Student: The target is a PTS EIIA type-2 domain-containing protein from Companilactobacillus: MEILDLLNKNQMDFNIDAKSQIEVIRDMAQMFLKDGVITDVDKYVESVMEREKTGTTGVGEGIAIPHGKANVVKTSSIAFAKLNTPVEWDALDGKKVSMVFMLSIPGGSESKEHLRVLSLLAQSLMDDDVIDALKVAETKDDIINIFKDKEITE

The starting nanobody, numbered sequentially, is: QLQLQESGPGLVKPSETLSLTCTVSGGSVSNKKYNWGWIRQPPGKGLEWIGHILATGFTFYEPSLENRVTISVDTSKNQFSLKLSSVTAADTAVYYCARLKSFDDFDHRGQGTLVTVSS

The predicted pose of the binder on its target:
């Protein structure tokens, strides 16, 4: 299971107006609902907020990777959002968040497989070239191409 | 040349905390390109990934251990550490610190240190 297997252009929004962490997560969960990834927004958001209690998903440089494992999740998927206004996330570097990758995890899935994807995503998001490319990305294809280039390794 | 060296007690009593430090030389624990982690090999078994930490402080742990494990970085000493609480005889193993290029792909590790959990 790779990052590109889970990125879905139907679940990308470059104009999220939400003003708080939970509003961002709820707006992104609506994208999952619309595409059939989840069957219940409230239960999914609850699972994401429970995960946030154990430690921030704000990985730094204005980026967060919220995720939730729940029985209402039908498929593994990564949603992407650019926020019009930076939002507080208690991030590790103290910066507000303006870009969010949210991972859906089915309730019966193997934890290690999704852990691997989260680790690869977090590692990619520390790469200055990836961060710079994300900041200037304007289209859904721009996001896909950033991770295509990353999979070409040295 | 990068070198990783484990240090810490080789004998730990049951129910206590196993504590190890990895000293890094020839490289920096603050290097964003790499993750820093711990693996172990129990007697007669294969290598087991324990967890790793990213340069930002973000951690990933083996799910069966996550309630007992803490990995941290001390940038001032160029070290990272492992704490494994509530140990039992099942935690007896050779422990290695490692630099990981990706989740389960390490390119450097220490010589290893045997930790025995015994009364």
């Amino acid at each position: 299971m790779e990052i590109l297997d889970l990125l879905n252009k139907n679940q990308m929004d470059f104009n999220i107006d939400a003003k708080s962490q939970i509003e961002v997560i709820r707006d992104m969960a609506q994208m999952f609902l619309k595409d059939g990834v989840i069957t219940d927004v409230d239960k999914y958001v609850e699972s994401v907020m429970e995960r946030e209690k154990t430690g921030t998903t704000g990985v730094g440089e204005g980026i967060a990777i919220p995720h939730g494992k729940a029985n209402v999740v039908k498929t593994s998927s990564i949603a992407f959002a650019k926020l019009n206004t930076p939002v507080e996330w208690d991030a590790l570097d103290g910066k507000k968040v303006s870009m969010v990758f949210m991972l859906s995890i089915p309730g019966g899935s193997e934890s290690k497989e999704h852990l691997r994807v989260l680790s690869l995503l977090a590692q990619s998001l520390m790469d200055d070239d990836v961060i710079d490319a994300l900041k200037v990305a304007e289209t859904k294809d721009d996001i896909i191409n950033i991770f295509k280039d990353k999979e070409i390794t040295e | 040349q990068l070198q990783l060296q484990e240090s810490g007690p080789g004998l730990v009593k049951p129910s206590e905390t196993l504590s190890l430090t990895c000293t890094v030389s020839g490289g920096s624990v603050s290097n964003k390109k790499y993750n820093w982690g711990w693996i172990r090999q129990p007697p007669g078994k294969g290598l087991e990934w324990i967890g790793h930490i990213l340069a930002t402080g973000f951690t990933f742990y083996e799910p069966s251990l996550e309630n007992r494990v803490t990995i941290s970085v001390d940038t001032s000493k160029n070290q990272f550490s492992l704490k494994l609480s509530s140990v039992t005889a099942a935690d007896t193993a050779v422990y290695y610190c490692a630099r990981l290029k990706s989740f389960d792909d390490f390119d450097h590790r220490g010589q290893g240190t045997l930790v025995t959990v015994s009364s």

Tutor: All structures and binding effects here are computed estimates, untested by experiment.

Student: What does F58M+F60Y+Y61E+S102L do?

Tutor: In the binder's CDR2, F58 contacts target T57, V59, I65 and L92, F60 rests against helix residues L118, S119 and A122, and Y61 grazes L115. S102, in CDR3, has no steady partner. The variant is predicted to bind far worse, with no reliable placement. Disturbed phenylalanine packing may contribute.

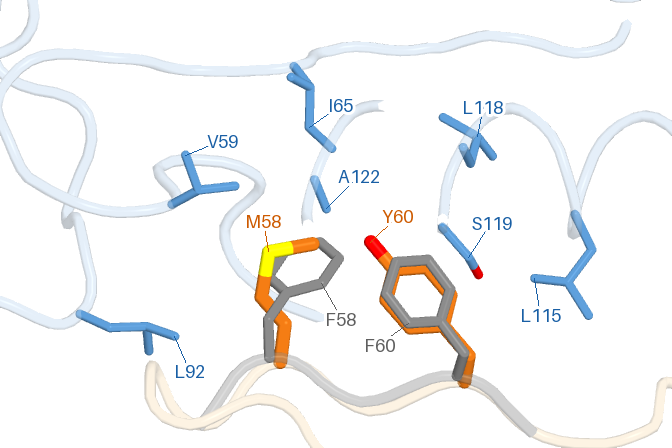
F58M and F60Y near target V59, I65 and L118, with old side chains gray, new ones orange and target residues blue. Each close-up shows one of several predicted models, with close polar atoms joined by dashes; some don't hold up in repeat predictions, and the text doesn't count them.

Student: And A55V+T56D+F60V+Y61P?

Tutor: Besides F60 and Y61, this changes CDR2's A55 and T56, which respectively graze and lean on target M126. The modelled interaction gets much weaker. V60 touches target L115 and S119 but misses L118 and A122, while binder F58 loses T57 and L92. Removing the ring plausibly hurts, though proline could also distort the backbone.

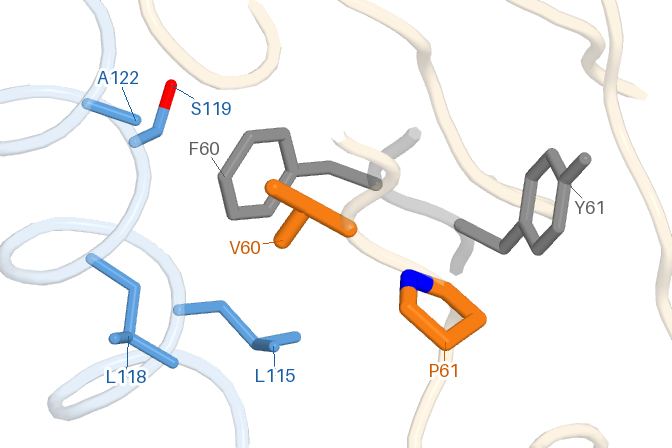
F60V and Y61P beside target L115, L118, S119 and A122.

Student: What about N35G, in CDR1?

Tutor: N35 only brushes target Q123. Predicted binding is about unchanged, so the start remains the current lead. Glycine makes no lasting contact, suggesting the side chain contributes little.

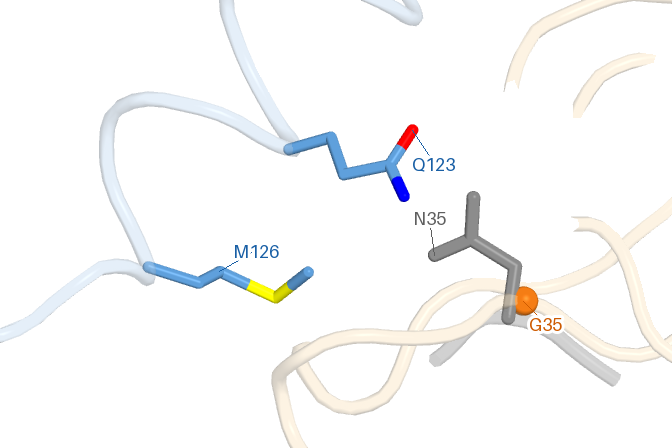
N35G near target Q123 and M126.

Student: How does T56L+F58Q+F60M+Y61I fare?

Tutor: It replaces the CDR2 residues facing target M126, the loops around V59 and the helix around S119. It is a far poorer predicted binder and finds no dependable pose, perhaps because both phenylalanine rings are gone.

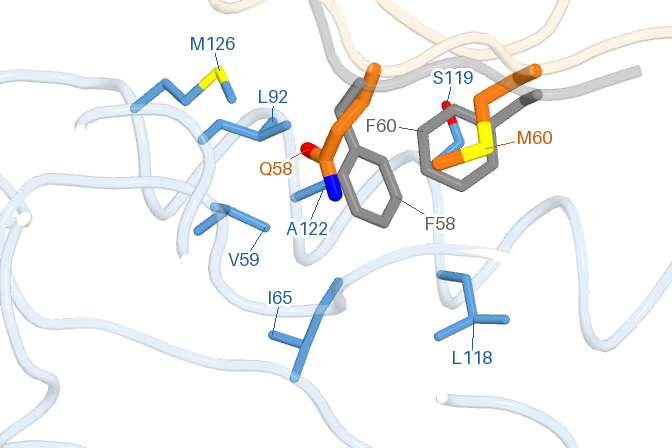
F58Q and F60M with target V59, I65, L92 and A122.

Student: And F58L alone?

Tutor: F58 spans target T57, V59, I65 and L92. The substitution is predicted to diminish binding. Leucine keeps T57 and I65 but misses V59 and L92, and binder F60 loses A122. Hydrophobicity alone seems insufficient without a ring's reach.

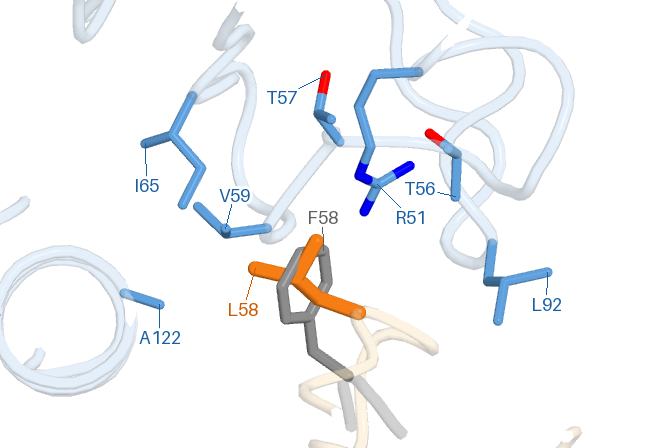
F58L among target T57, V59, I65 and L92.

Student: What happens with F103V, in CDR3?

Tutor: F103 lies against target L115 and R116. This variant is a better predicted binder and becomes the current lead. Valine keeps both contacts and adds K112, while binder D104 gains a salt bridge to K112 and binder S102 reaches L120. The smaller side chain probably lets the loop settle against the helix.

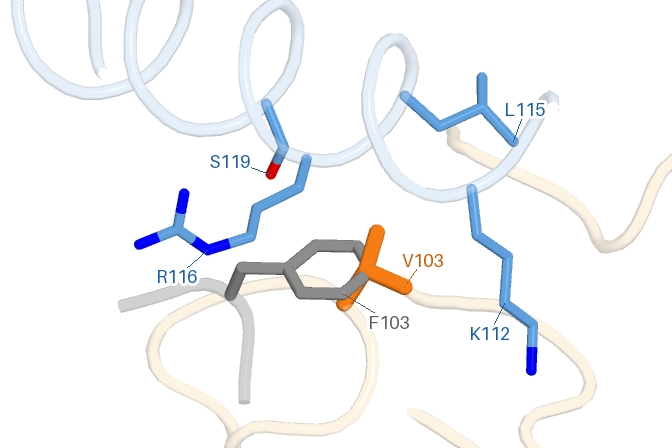
F103V beside target K112, L115 and R116.

Student: And T56N on that background?

Tutor: Binder T56 leans on target M126. The modelled interaction gets stronger, so N56 is carried forward. It retains M126 and hydrogen-bonds to the backbone of target V59, which the longer amide apparently reaches more easily than threonine's hydroxyl.

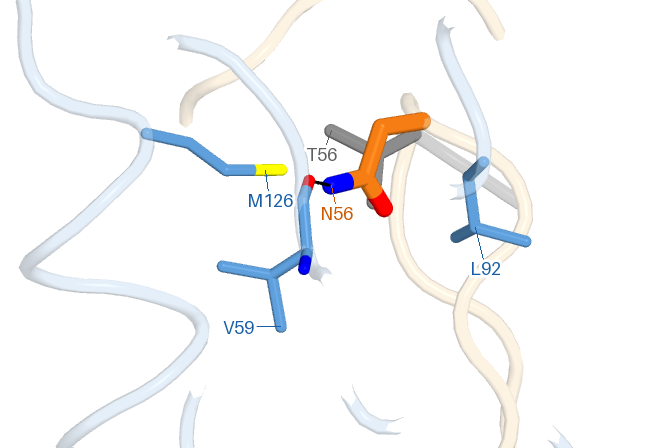
T56N near target V59 and M126.

Student: What does F58Y do?

Tutor: F58 still sits among target T57, V59, I65 and L92. Predicted binding stays about level, and the current lead stands. Tyrosine hydrogen-bonds to the backbone of the target's T56 but gives up I65, possibly an even trade.

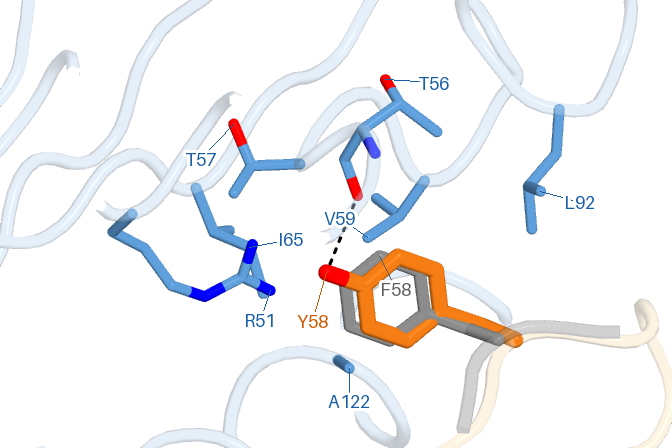
F58Y among target T56, V59, I65 and L92.

Student: And A55S?

Tutor: A55 skims target M126. The variant is predicted to bind about equally and is not kept. Serine's contact is just as marginal, so its hydroxyl seems to add nothing.

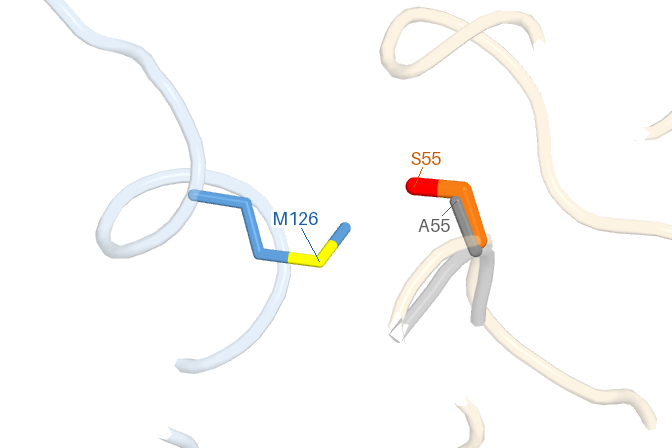
A55S beside target M126.

Student: How about N56L+F58Y+V103E+D104T?

Tutor: N56 bonds to target V59, F58 fills the neighbouring loops, V103 contacts K112, L115 and R116, and D104 pairs with K112. Predicted binding falls sharply. Y58 hydrogen-bonds to target R51, but the V59 bond and D104's salt bridge vanish, and E103 keeps only R116. Since F58Y alone is neutral, the other substitutions are likelier causes.

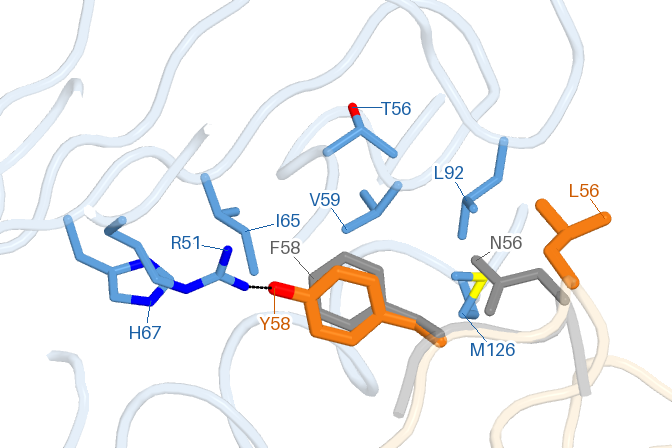
F58Y and N56L with target R51, V59 and M126.

Student: What about N35G+F58Y+T59P+L100E?

Tutor: N35 brushes target S119 and Q123, and F58 occupies its loop site. T59 in CDR2 and L100 in CDR3 lack steady partners. The variant is predicted to bind better and becomes the current lead. Y58 bonds to target T56's backbone, and binder K32, W49 and L54 gain contacts with M126, K112 and Q123 respectively, although K32's salt bridge to target D128 and some binder S102 contacts go. Neither P59 nor E100 holds the target, and N35G and F58Y were each neutral alone, so contacts don't clearly explain the gain. Loop shape might matter.

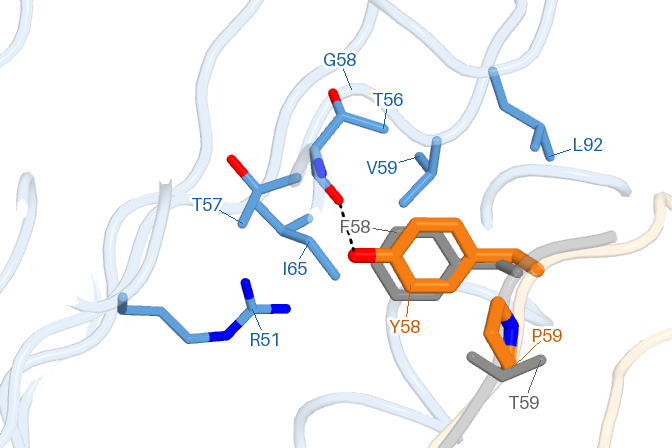
F58Y and T59P near target T56, V59 and L92.

Student: And Y34F, in CDR1?

Tutor: Y34 makes glancing contact with target Q123. The modelled interaction hardly changes, and Y34 stays. Phenylalanine touches just as lightly, so the hydroxyl looks dispensable.

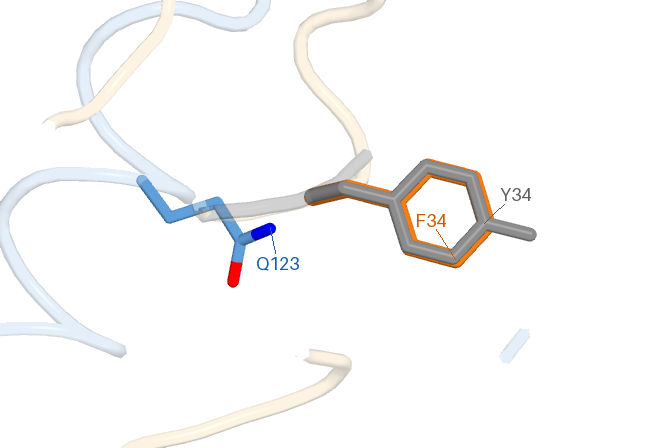
Y34F beside target Q123.

Student: What comes of K33N+Y58T+F60E+K101V?

Tutor: CDR1's K33 makes a backbone hydrogen bond to target Q123, which CDR3's K101 grazes. Y58 and F60 cover the target's loops and helix. This is a far poorer predicted binder, without a trustworthy pose. Losing both rings and placing a charge near target L118 are plausible reasons.

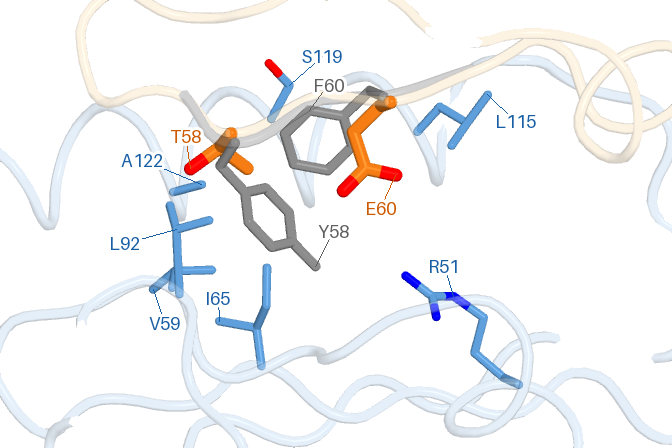
Y58T and F60E laid onto the earlier design's pose, near target V59, L92 and A122.

Student: And L54E+N56Y+V103W+D104W?

Tutor: CDR2's L54 contacts target A122, Q123 and M126, N56 bonds to V59, V103 meets L115 and R116, and D104 pairs with K112. The variant is predicted to bind much worse. Y56 and W103 touch more of the target, yet E54 loses A122 and M126, and the V59 bond, D104's salt bridge and the hydrogen bonds from binder K33 and Y58 disappear. Extra bulk apparently cannot replace those interactions.

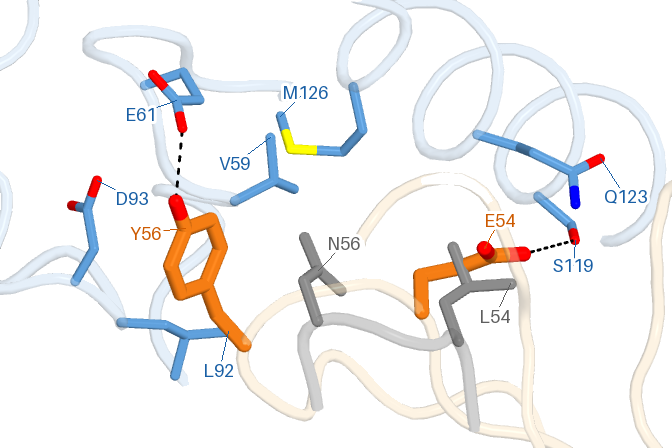
N56Y and L54E with target V59, E61, S119 and M126.

Student: What does V103E do by itself?

Tutor: V103 rests on target L115 and R116, with a backbone hydrogen bond to the latter. The modelled interaction gets far weaker. Glutamate still touches R116 but loses that bond and L115. Despite the positive charges nearby, this spot seems to need a nonpolar group.

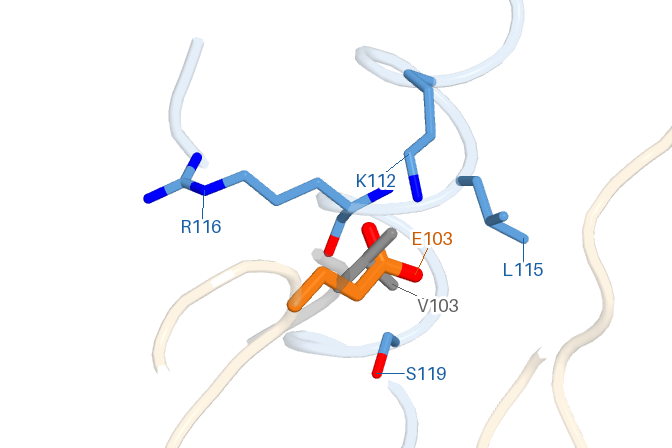
V103E beside target K112, L115 and R116.

Student: How does K33Y+Y34D+F60T+V103L compare?

Tutor: K33 and Y34 face target Q123, while F60 and V103 line the helix. The combination is predicted to diminish binding. Y33 preserves the backbone bond, but T60 trades target L118, S119 and A122 for L115, and binder L103 and Y58 lack the earlier hydrogen bonds. Poorer helix coverage is a likely factor, though no substitution is isolated.

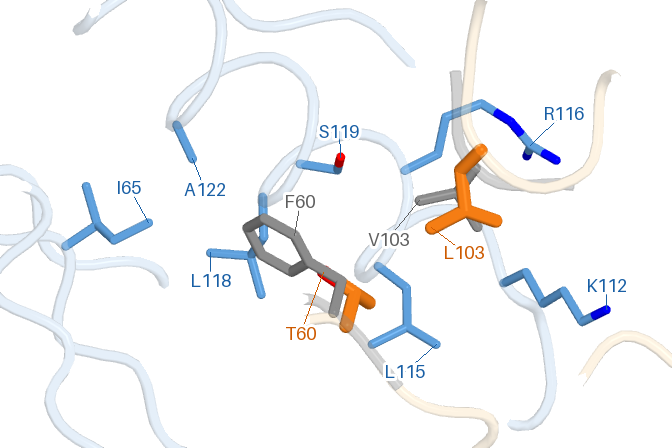
V103L and F60T along target L115, R116, L118 and A122.

Student: And V103A?

Tutor: This trims the valine lying on target L115 and R116. The variant is a poorer predicted binder. Alanine scarcely reaches either, and binder P63 also loses L115, suggesting that a methyl group is too small.

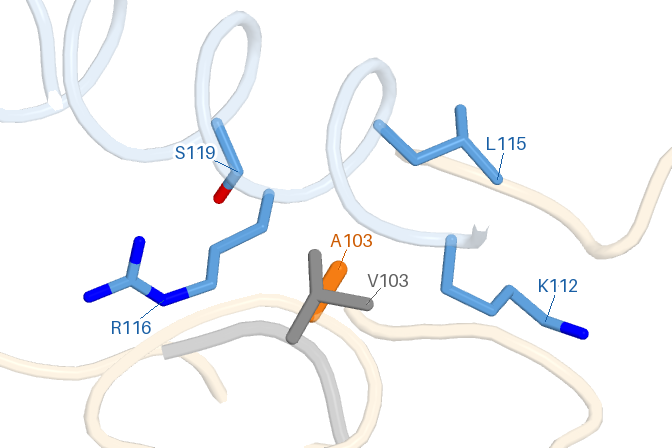
V103A near target L115, R116 and S119.

Student: Which design comes out best overall?

Tutor: The one carrying N35G+T56N+F58Y+T59P+L100E+F103V, which has a confidently modelled interface and is predicted to bind far better than the start: QLQLQESGPGLVKPSETLSLTCTVSGGSVSNKKYGWGWIRQPPGKGLEWIGHILANGYPFYEPSLENRVTISVDTSKNQFSLKLSSVTAADTAVYYCAREKSVDDFDHRGQGTLVTVSS

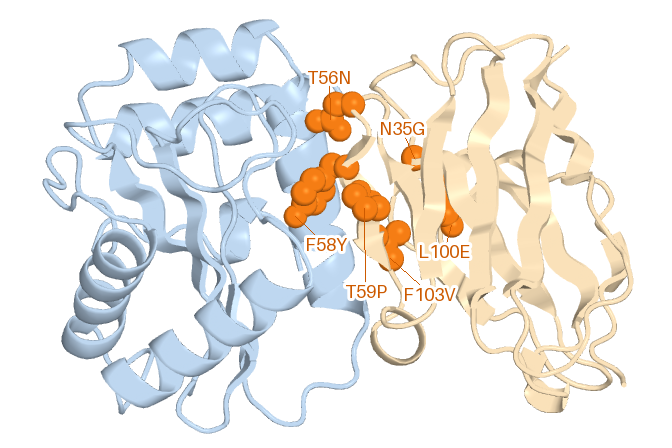
The final complex, with the target pale blue, the binder pale orange and side chains differing from the start as orange spheres.

Student: So what does this target want from a binder?

Tutor: The predictions favor an aromatic pair in CDR2: phenylalanine or tyrosine at 58 for the target loops around V59 and L92, and phenylalanine at 60 against the helix. Nearby, they favor asparagine at 56 for target V59's backbone and leucine at 54 against A122 and M126. The evidence for 54 and 60 comes only from combined substitutions.

In CDR3, they favor a compact nonpolar residue at 103, where valine beats both phenylalanine and alanine. Polar contacts complete the modelled interface: binder E62 and D104 pair with target K112, H52 bonds to S119, and the backbones of K32 and K33 bond to Q123.

They argue against shrinking the aromatic pair, putting glutamate at 103, or trading hydrogen bonds and salt bridges for bulk.